# An antibody Fv against a bacterial DUF1971 protein

The target, a bacterial DUF1971 domain-containing protein: MPLNLTAYQKTPVFTQETIPKVLLHRHTTKEGSWGKISIISGQLCYRILTDPPEEYWLTPDSPGIVEPQVPHQVESLDPVEFYVEFYHEAES

The starting Fv: VH: QVQLVQSGAEVKKPGSSVKVSCKASGGLFSYFVIHWVRQAPGQGLEYLGYIQPKYGKTNYNEKFKGRVTITADKSTSTAYMELSSLRSEDTAVYYCAREDRLKPYSSFDYWGQGTMVTVSS VL: DVVMTQSPLSLPVTLGQPASISCRSSQSLLHVLDGNYLYWFQQRPGQSPRRLIYKASNRDSGVPDRFSGSGSGTDFTLKISRVEAEDVGVYYCMQDLHSPPTFGQGTKLEIK

Co-folded model of the target and the binder:
């Protein structure tokens, strides 16, 4: 994650029941936008859709970093609380 | 090529059970969600439940909980819906429909051809 | 369960004329971050349903551009700008925000 990122948006806290469907399916962030997935409680599968897919189980001590335009998704099997923060790359 | 192929029509007596199969192709089956929906003759669509094959995770419409069981066999890319204690009002065409978690906005994007289940004495 | 109410239930239309189908939900279908979880399906006689529109207004690939969806929250519309013979069938709206997914009663489109 680059050192010169500026936060610009934060989602509400999601649970396993309120995760927007767009996040459960293959998607990307906008060009130049980074995401940070922060877990408040429980755990969340963060899947980077490479071939083969790479899976990371996120926890309160292990946040997820979403790079611009990288296809990914999340998935929850058990109760979870999490939110996402979005960052711009700073102008040069 | 996406394709959902269902088992053939069935005639059943009241009180018995039926198990309908749905073989899904055109993607990674483990990453599908397979939904089940039925349609009584001349009537609308009614949701039964789903399965996520990767985890075996199911969710059932409360109206059918206790009578419907949905399973999947990843080795054959096939989902199954079993409905027990059949009644005449269970006479319907039963559909499977796909959601592919590896694609954007894929909920109910492809449907099987339907399986007619007739319950009569 | 969320009740989905379609209007009209029967829609006779002259070839080449526009058609409009209304769908109203008993609860908002607007997700604060992901838009409206409202879908339209077409079921031709003797066939399984086919998805036409996802997320209220997005046309699926291969669906003719004479089909369009609009609306937000609780009120949604499917429009066909010029009805063709192959458009005969039953049209269903469906919501997938609130569990379980629920369907409208269907609108039967017929050629006069």
């Amino acid at each position: 994650m680059p050192l010169n990122l500026t936060a610009y948006q934060k989602t509400p806290v999601f649970t396993q029941e309120t995760i927007p469907k767009v996040l459960l399916h293959r998607h990307t962030t906008k060009e130049g936008s980074w995401g940070k997935i922060s877990i408040i409680s429980g755990q969340l599968c963060y899947r980077i859709l490479t071939d083969p897919p790479e899976e990371y189980w996120l926890t309160p001590d292990s946040p997820g970093i979403v790079e611009p335009q990288v296809p990914h998704q999340v998935e929850s099997l058990d109760p979870v609380e999490f939110y996402v923060e979005f960052y711009h790359e700073a102008e040069s | 090529q996406v394709q959902l192929v269902q088992s053939g029509a069935e005639v059943k007596k009241p009180g018995s059970s039926v198990k309908v199969s749905c073989k899904a192709s055109g993607g990674l089956f483990s990453y599908f969600v397979i939904h089940w929906v039925r349609q009584a003759p001349g009537q609308g669509l009614e949701y039964l439940g789903y399965i996520q094959p990767k985890y075996g995770k199911t969710n059932y419409n409360e109206k059918f909980k206790g009578r419907v069981t949905i399973t999947a066999d990843k080795s054959t890319s096939t989902a199954y819906m079993e409905l027990s204690s059949l009644r005449s009002e269970d006479t319907a065409v039963y559909y499977c429909a796909r959601e592919d978690r590896l694609k954007p906005y894929s909920s109910f994007d492809y449907w099987g051809q339907g399986t007619m289940v007739t319950v009569s004495s | 369960d969320v009740v989905m109410t379609q209007s009209p239930l029967s829609l006779p239309v002259t070839l080449g004329q526009p058609a409009s189908i209304s769908c109203r939900s008993s609860q908002s279908l607007l997700h604060v971050l992901d838009g409206n979880y409202l879908y339209w399906f077409q079921q031709r006689p003797g066939q399984s349903p086919r998805r036409l529109i996802y997320k209220a207004s997005n046309r699926d690939s291969g669906v003719p551009d004479r089909f369009s969806g609009s609306g937000s929250g609780t009120d949604f519309t499917l429009k066909i700008s010029r009805v063709e013979a192959e458009d005969v069938g039953v049209y269903y709206c469906m919501q997938d925000l609130h569990s379980p997914p629920t369907f409208g009663q269907g609108t039967k489109l017929e050629i006069k």

The site included a helical patch around target K21, V22 and L24, loop residues such as P12, F14, P20 and H25, and a polar strand surface carrying R47, E55, Q73 and E75. All structures and binding outcomes here came from computational prediction, and none was measured.

HC and LC mark the antibody's heavy and light chains, target residues carry no prefix, and numbering is sequential along each chain. Each design was compared with its parent sequence, the best design up to that point.

## CDR-H2 and the strand surface

The first design carried HC Q52N, and the predicted verdict was greatly reduced binding. The glutamine had hydrogen-bonded to E75. Asparagine offers the same amide on a side chain one carbon shorter, so reach may have been the problem, but the variant could not be placed reliably on the target.

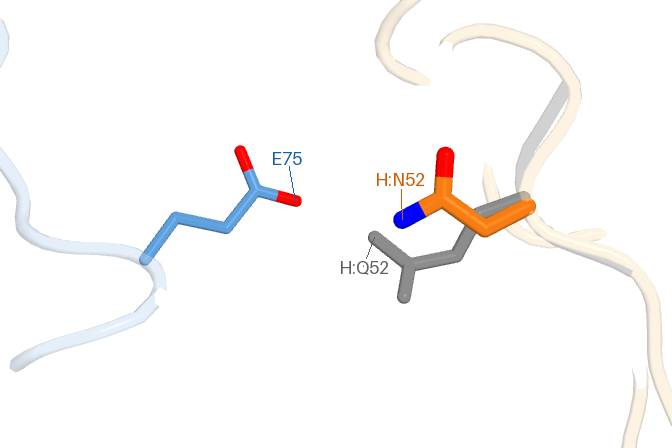
HC Q52N overlaid on the parent's pose near E75, with the old side chain gray, the new one orange and target residues blue. Here and below, any dashes link polar atoms that lie close in one sampled model; the text goes by what most predictions agree on, which may be fewer bonds.

HC Y55G probably left the antibody binding far less tightly, according to the prediction. The tyrosine had hydrogen-bonded to R47 and E75 while resting against E75 and L77. Glycine has no side chain for either job, a plausible cause, although no dependable complex emerged.

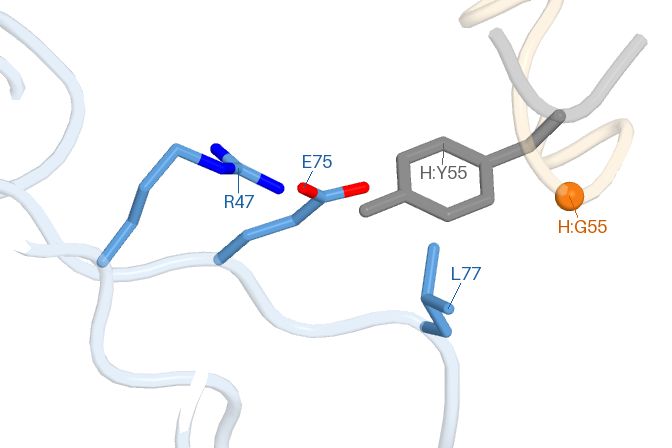
HC Y55G with target R47, E75 and L77.

For HC Y55H, the takeaway was that predicted binding held steady. Histidine kept the hydrogen bond to E75 and the packing against E75 and L77, but not the bond to R47. Elsewhere, HC L102 met L49, while E75 lost its hydrogen bond from HC Q52 and its salt bridge with HC R101. A smaller ring apparently sufficed, but ties were not carried forward.

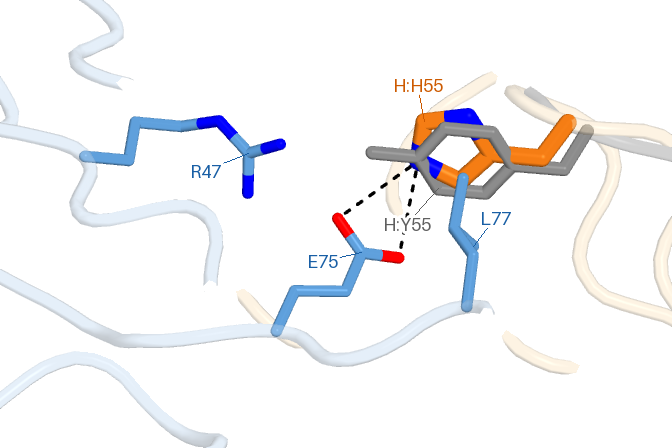
HC Y55H beside target R47, E75 and L77.

## The light chain around K21 and F14

After LC D34R, in CDR-L1, the computed affinity was much lower. The aspartate had lain against P20 and V22 and hydrogen-bonded to the backbone of K21 and V22. A short carboxylate is well suited to accepting bonds from backbone NH groups at the start of a helix. Arginine, a long, positive donor, presumably could not substitute, though its binding geometry remained uncertain.

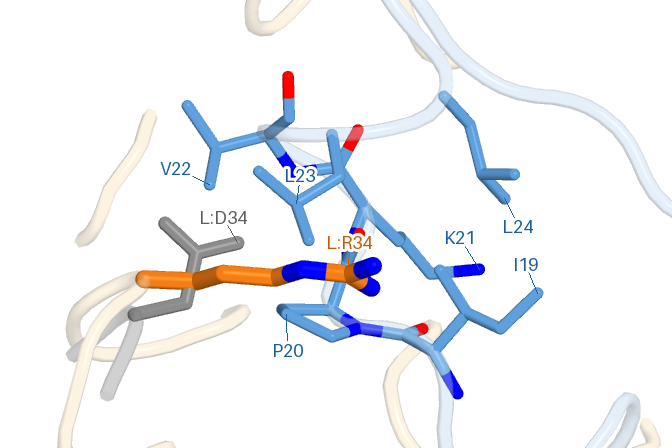
LC D34R overlaid on the parent's pose, with target residues I19 through L24.

Modelled binding after LC D96E, in CDR-L3, was on par with the parent sequence. Glutamate preserved the packing and salt bridge with K21 but gave up a backbone hydrogen bond. K21 also paired with HC E99 and came near the like-charged HC R101, which lost its bridge to E75, and HC S106 lost its bond to H25. Keeping the negative charge seemed to matter more than its exact reach.

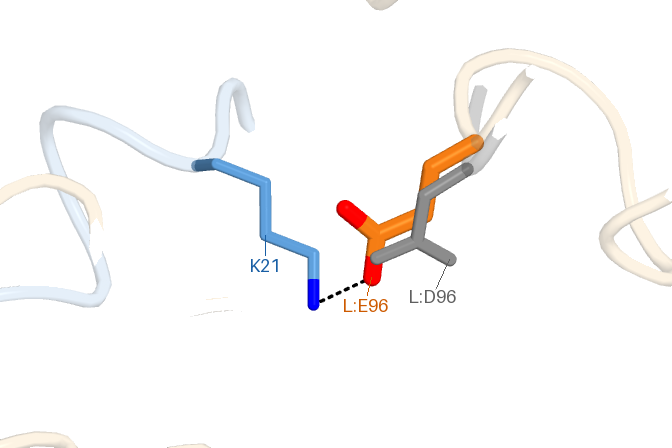
LC D96E with target K21.

The computed verdict on LC V32F, in CDR-L1, was essentially unchanged binding. Valine had made no consistent contact, whereas phenylalanine lay against P12 and F14. Meanwhile, LC L33 left T11 and LC D96 lost its backbone hydrogen bond with K21, which may have offset the added hydrophobic contact.

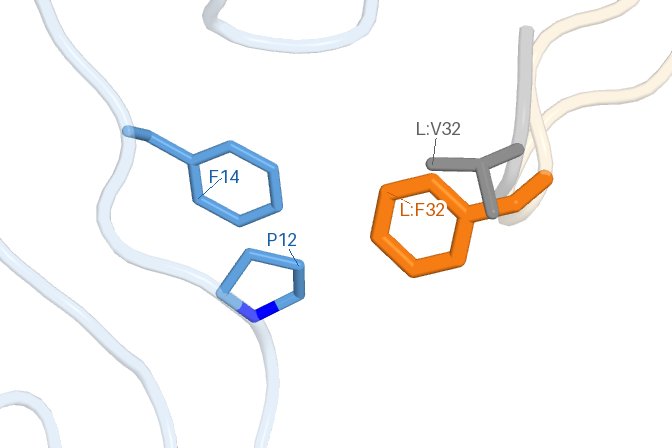
LC V32F beside target P12 and F14.

## Heavy-chain loops around H25 and E75

HC P104W, in CDR-H3, probably left the antibody binding about as tightly, as modelled. Proline had rested on R26. The much larger tryptophan met V22 and H27 instead, and the bond from HC S106 to H25 disappeared. This looked like an even exchange of one contact surface for another.

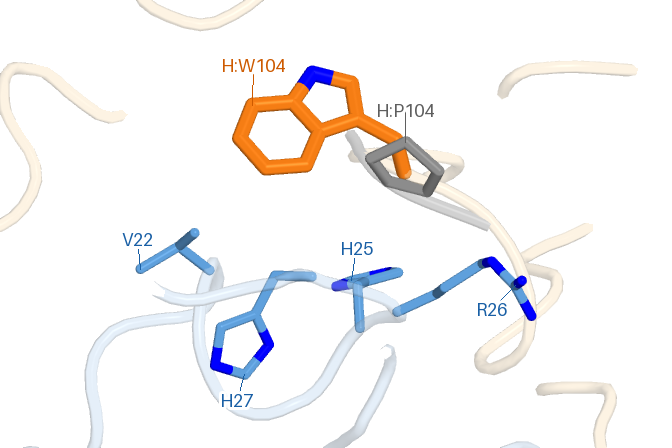
HC P104W with target V22, H25, R26 and H27.

The takeaway for HC Y55L was that expected binding stayed level. Leucine made neither of the tyrosine's hydrogen bonds and packed against W57 and E75. HC K57 gained a hydrogen bond to S76 and a salt bridge with D78, HC L102 reached L49, and HC R101 lost its bridge to E75. Nonpolar bulk seemed adequate here, perhaps helped by these neighboring adjustments.

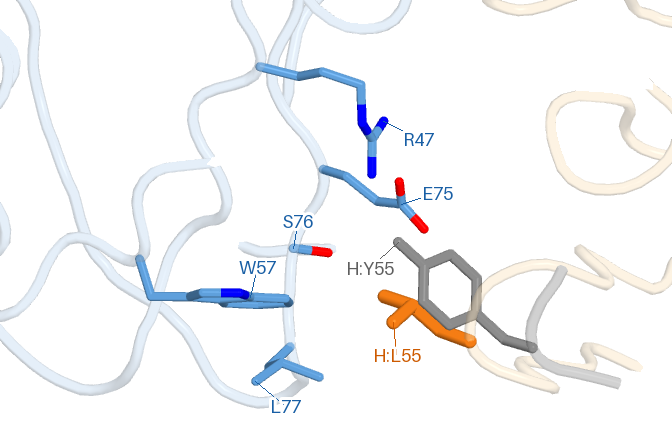
HC Y55L among target R47, W57, E75, S76 and L77.

After HC Y55E, the predicted affinity was far lower. There was no trustworthy structure to inspect, but the mutation would put a carboxylate where the ring had touched acidic E75 and nonpolar L77. Taken together, the substitutions suggested that this position needed bulk without negative charge.

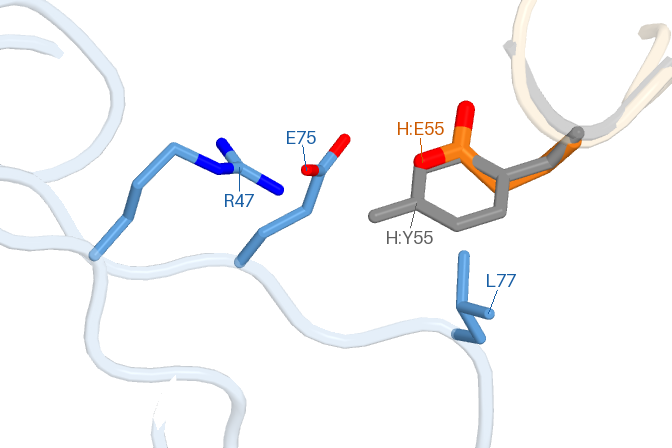
HC Y55E overlaid on the parent's pose near target R47, E75 and L77.

Computed binding after HC S106G, in CDR-H3, roughly matched the parent sequence. Serine had hydrogen-bonded to H25, which glycine only grazed. That bond appeared dispensable, consistent with the earlier designs that had lost it at no evident cost.

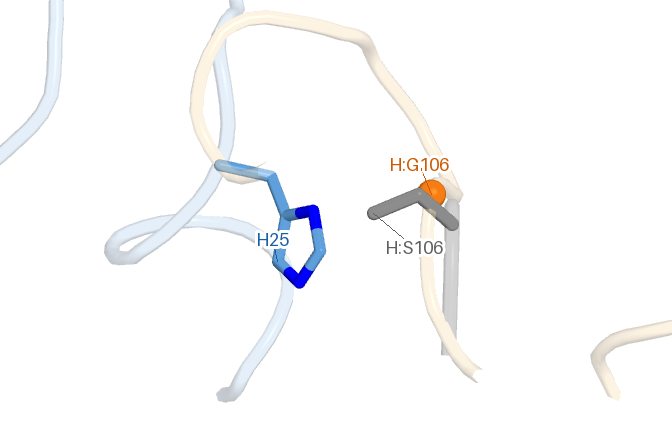
HC S106G with target H25.

## The helical patch

For LC D34S, the modelled verdict was sharply reduced binding. The aspartate's bonds to the K21 and V22 backbone could not be followed in this variant, which had no reliable placement. Since small, neutral serine fared as poorly as arginine, excess size or positive charge could not explain both results. The carboxylate itself was the likely requirement.

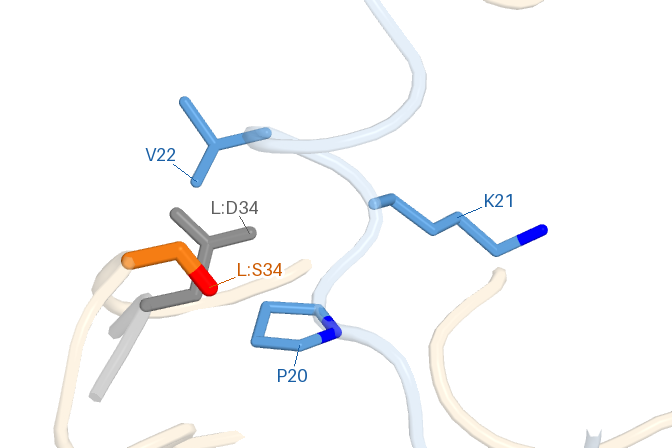
LC D34S beside target P20, K21 and V22.

By the prediction, HC Y105N, in CDR-H3, probably left the antibody binding more tightly. Both tyrosine and asparagine merely brushed H25, so the contacts did not explain why a small amide outperformed an aromatic ring. This design became the parent sequence.

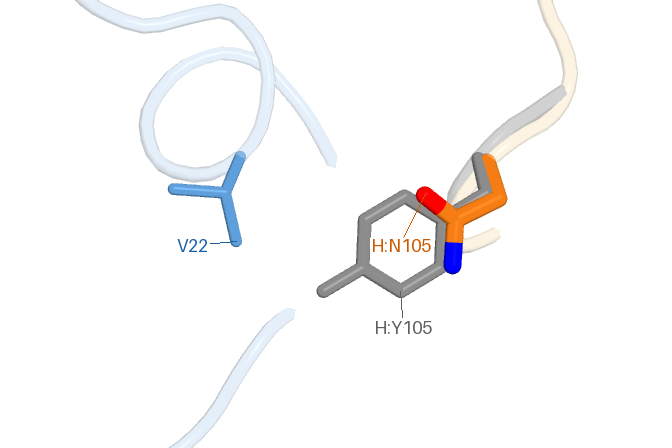
HC Y105N with target V22.

## CDR-H2 and CDR-H1 along the strands

With HC K57R, the takeaway was that computed binding held steady. Lysine and arginine each hydrogen-bonded to the backbone of S76. Both are long, positive donors, and the backbone apparently accepted either. The parent sequence kept its lysine.

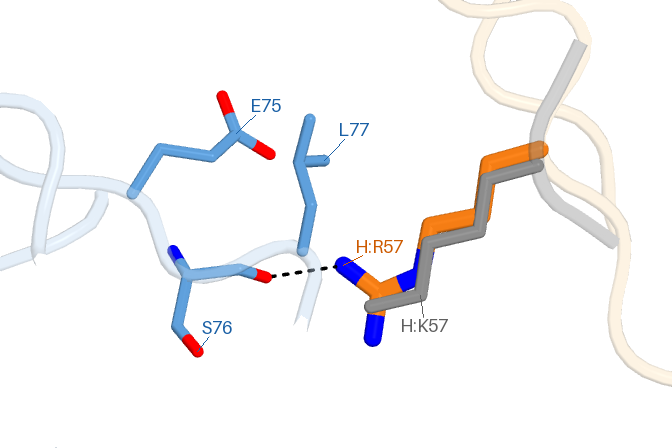
HC K57R beside target E75, S76 and L77.

After HC Y31E, in CDR-H1, the expected affinity was much lower. Tyrosine had packed against R47. Glutamate formed a salt bridge with that arginine but also sat close to the negative E75. Although HC E99 gained a bridge to K21, HC Y55 lost its bond to R47, HC R101 its packing on L24, and HC S106 its bond to H25. Repulsion and lost contacts plausibly outweighed the new ion pairs, a risk on any surface of mixed charge.

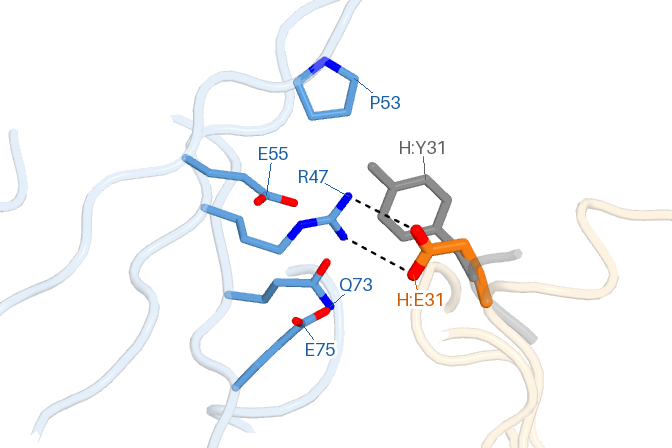
HC Y31E among target R47, P53, E55, Q73 and E75.

## The surface from F14 to K21

Predicted binding after LC L33I, in CDR-L1, was better than that of the parent sequence. Leucine had touched T11 and F14, whereas isoleucine touched F14 and P20, and neighboring LC V32 settled against P12. The two side chains are isomers, so branching nearer the backbone may simply have fitted this nonpolar patch better. The mutation joined HC Y105N in the parent sequence.

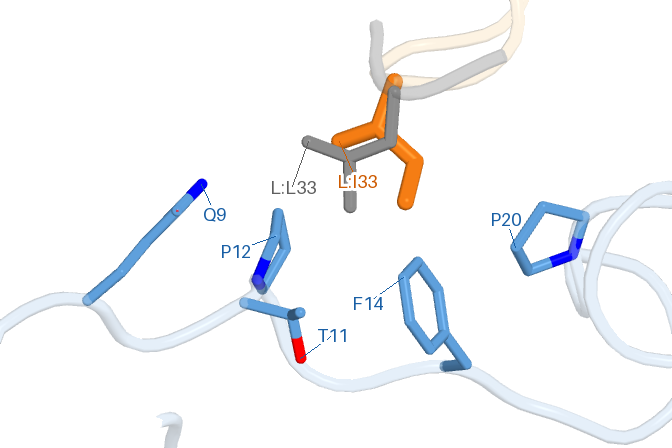
LC L33I with target Q9, T11, P12, F14 and P20.

The predicted verdict on HC S107D, in CDR-H3, was improved binding. Serine had scarcely reached K21 and H25, while aspartate packed against K21 and formed a salt bridge with it. HC R101 also gained contact with H25, though LC D96 lost its backbone hydrogen bond with K21. The lysine now had an acidic partner from each chain, a likely source of the gain. This mutation was carried forward too.

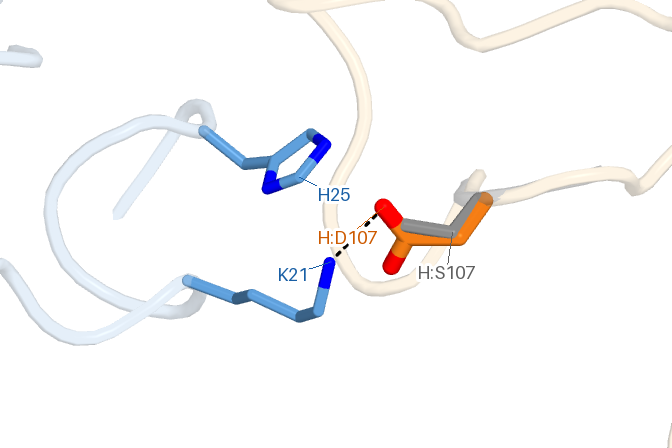
HC S107D beside target K21 and H25.

LC Y37M, in CDR-L1, probably left the antibody binding less tightly, as computed. Methionine still lay against K21 but lacked the tyrosine's hydrogen bond to its backbone. HC E99 and LC D34 gained contacts with K21, yet LC H31 lost its bond to T18, LC I33 left P12, and LC D34 stopped packing on V22. The ring and its hydroxyl may have helped seat the whole loop, and the tyrosine was retained.

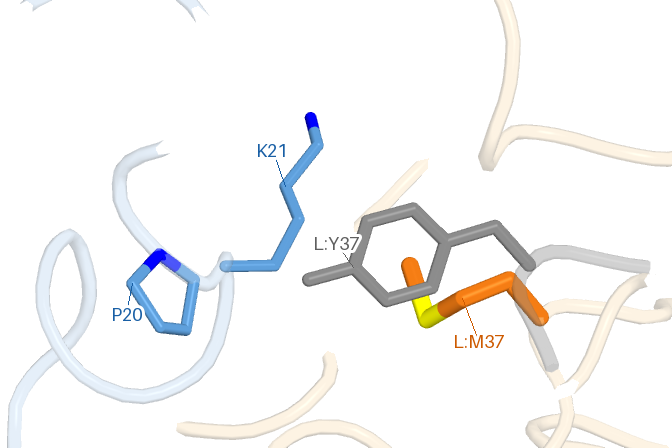
LC Y37M with target P20 and K21.

## The whole interface

The best design of the series was HC Y105N + HC S107D + LC L33I, predicted to bind far better than the starting Fv.

Its sequence: VH: QVQLVQSGAEVKKPGSSVKVSCKASGGLFSYFVIHWVRQAPGQGLEYLGYIQPKYGKTNYNEKFKGRVTITADKSTSTAYMELSSLRSEDTAVYYCAREDRLKPNSDFDYWGQGTMVTVSS VL: DVVMTQSPLSLPVTLGQPASISCRSSQSLLHVIDGNYLYWFQQRPGQSPRRLIYKASNRDSGVPDRFSGSGSGTDFTLKISRVEAEDVGVYYCMQDLHSPPTFGQGTKLEIK

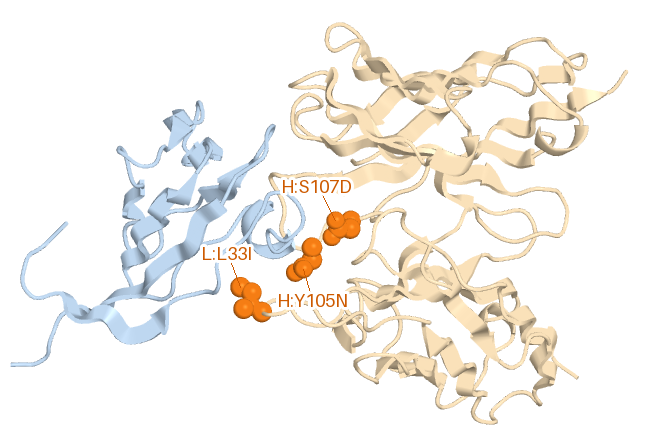
The final complex, with the target pale blue, the antibody pale orange and the side chains that differ from the start as orange spheres.

At the helical patch, the predictions favored surrounding K21: aspartate at LC 34 and tyrosine at LC 37 for its backbone, and acids at LC 96 and HC 107 for its charge. Nearby, they favored isoleucine over leucine at LC 33, against F14 and P20. In CDR-H3, HC E99 and HC R101 engaged the stretch from L24 to R26 but were never varied, and asparagine was preferred at HC 105 for reasons the contacts left open.

On the strand surface, the predictions favored glutamine at HC 52 to reach E75, tyrosine at HC 31 against R47, and a bulky residue at HC 55, whether tyrosine, histidine or leucine. They disfavored adding acids near E75, shortening HC 52, stripping the side chain from HC 55, or removing the groups that bonded to the helix backbone. Larger aromatic residues at LC 32 and HC 104 made new contacts but brought no predicted benefit.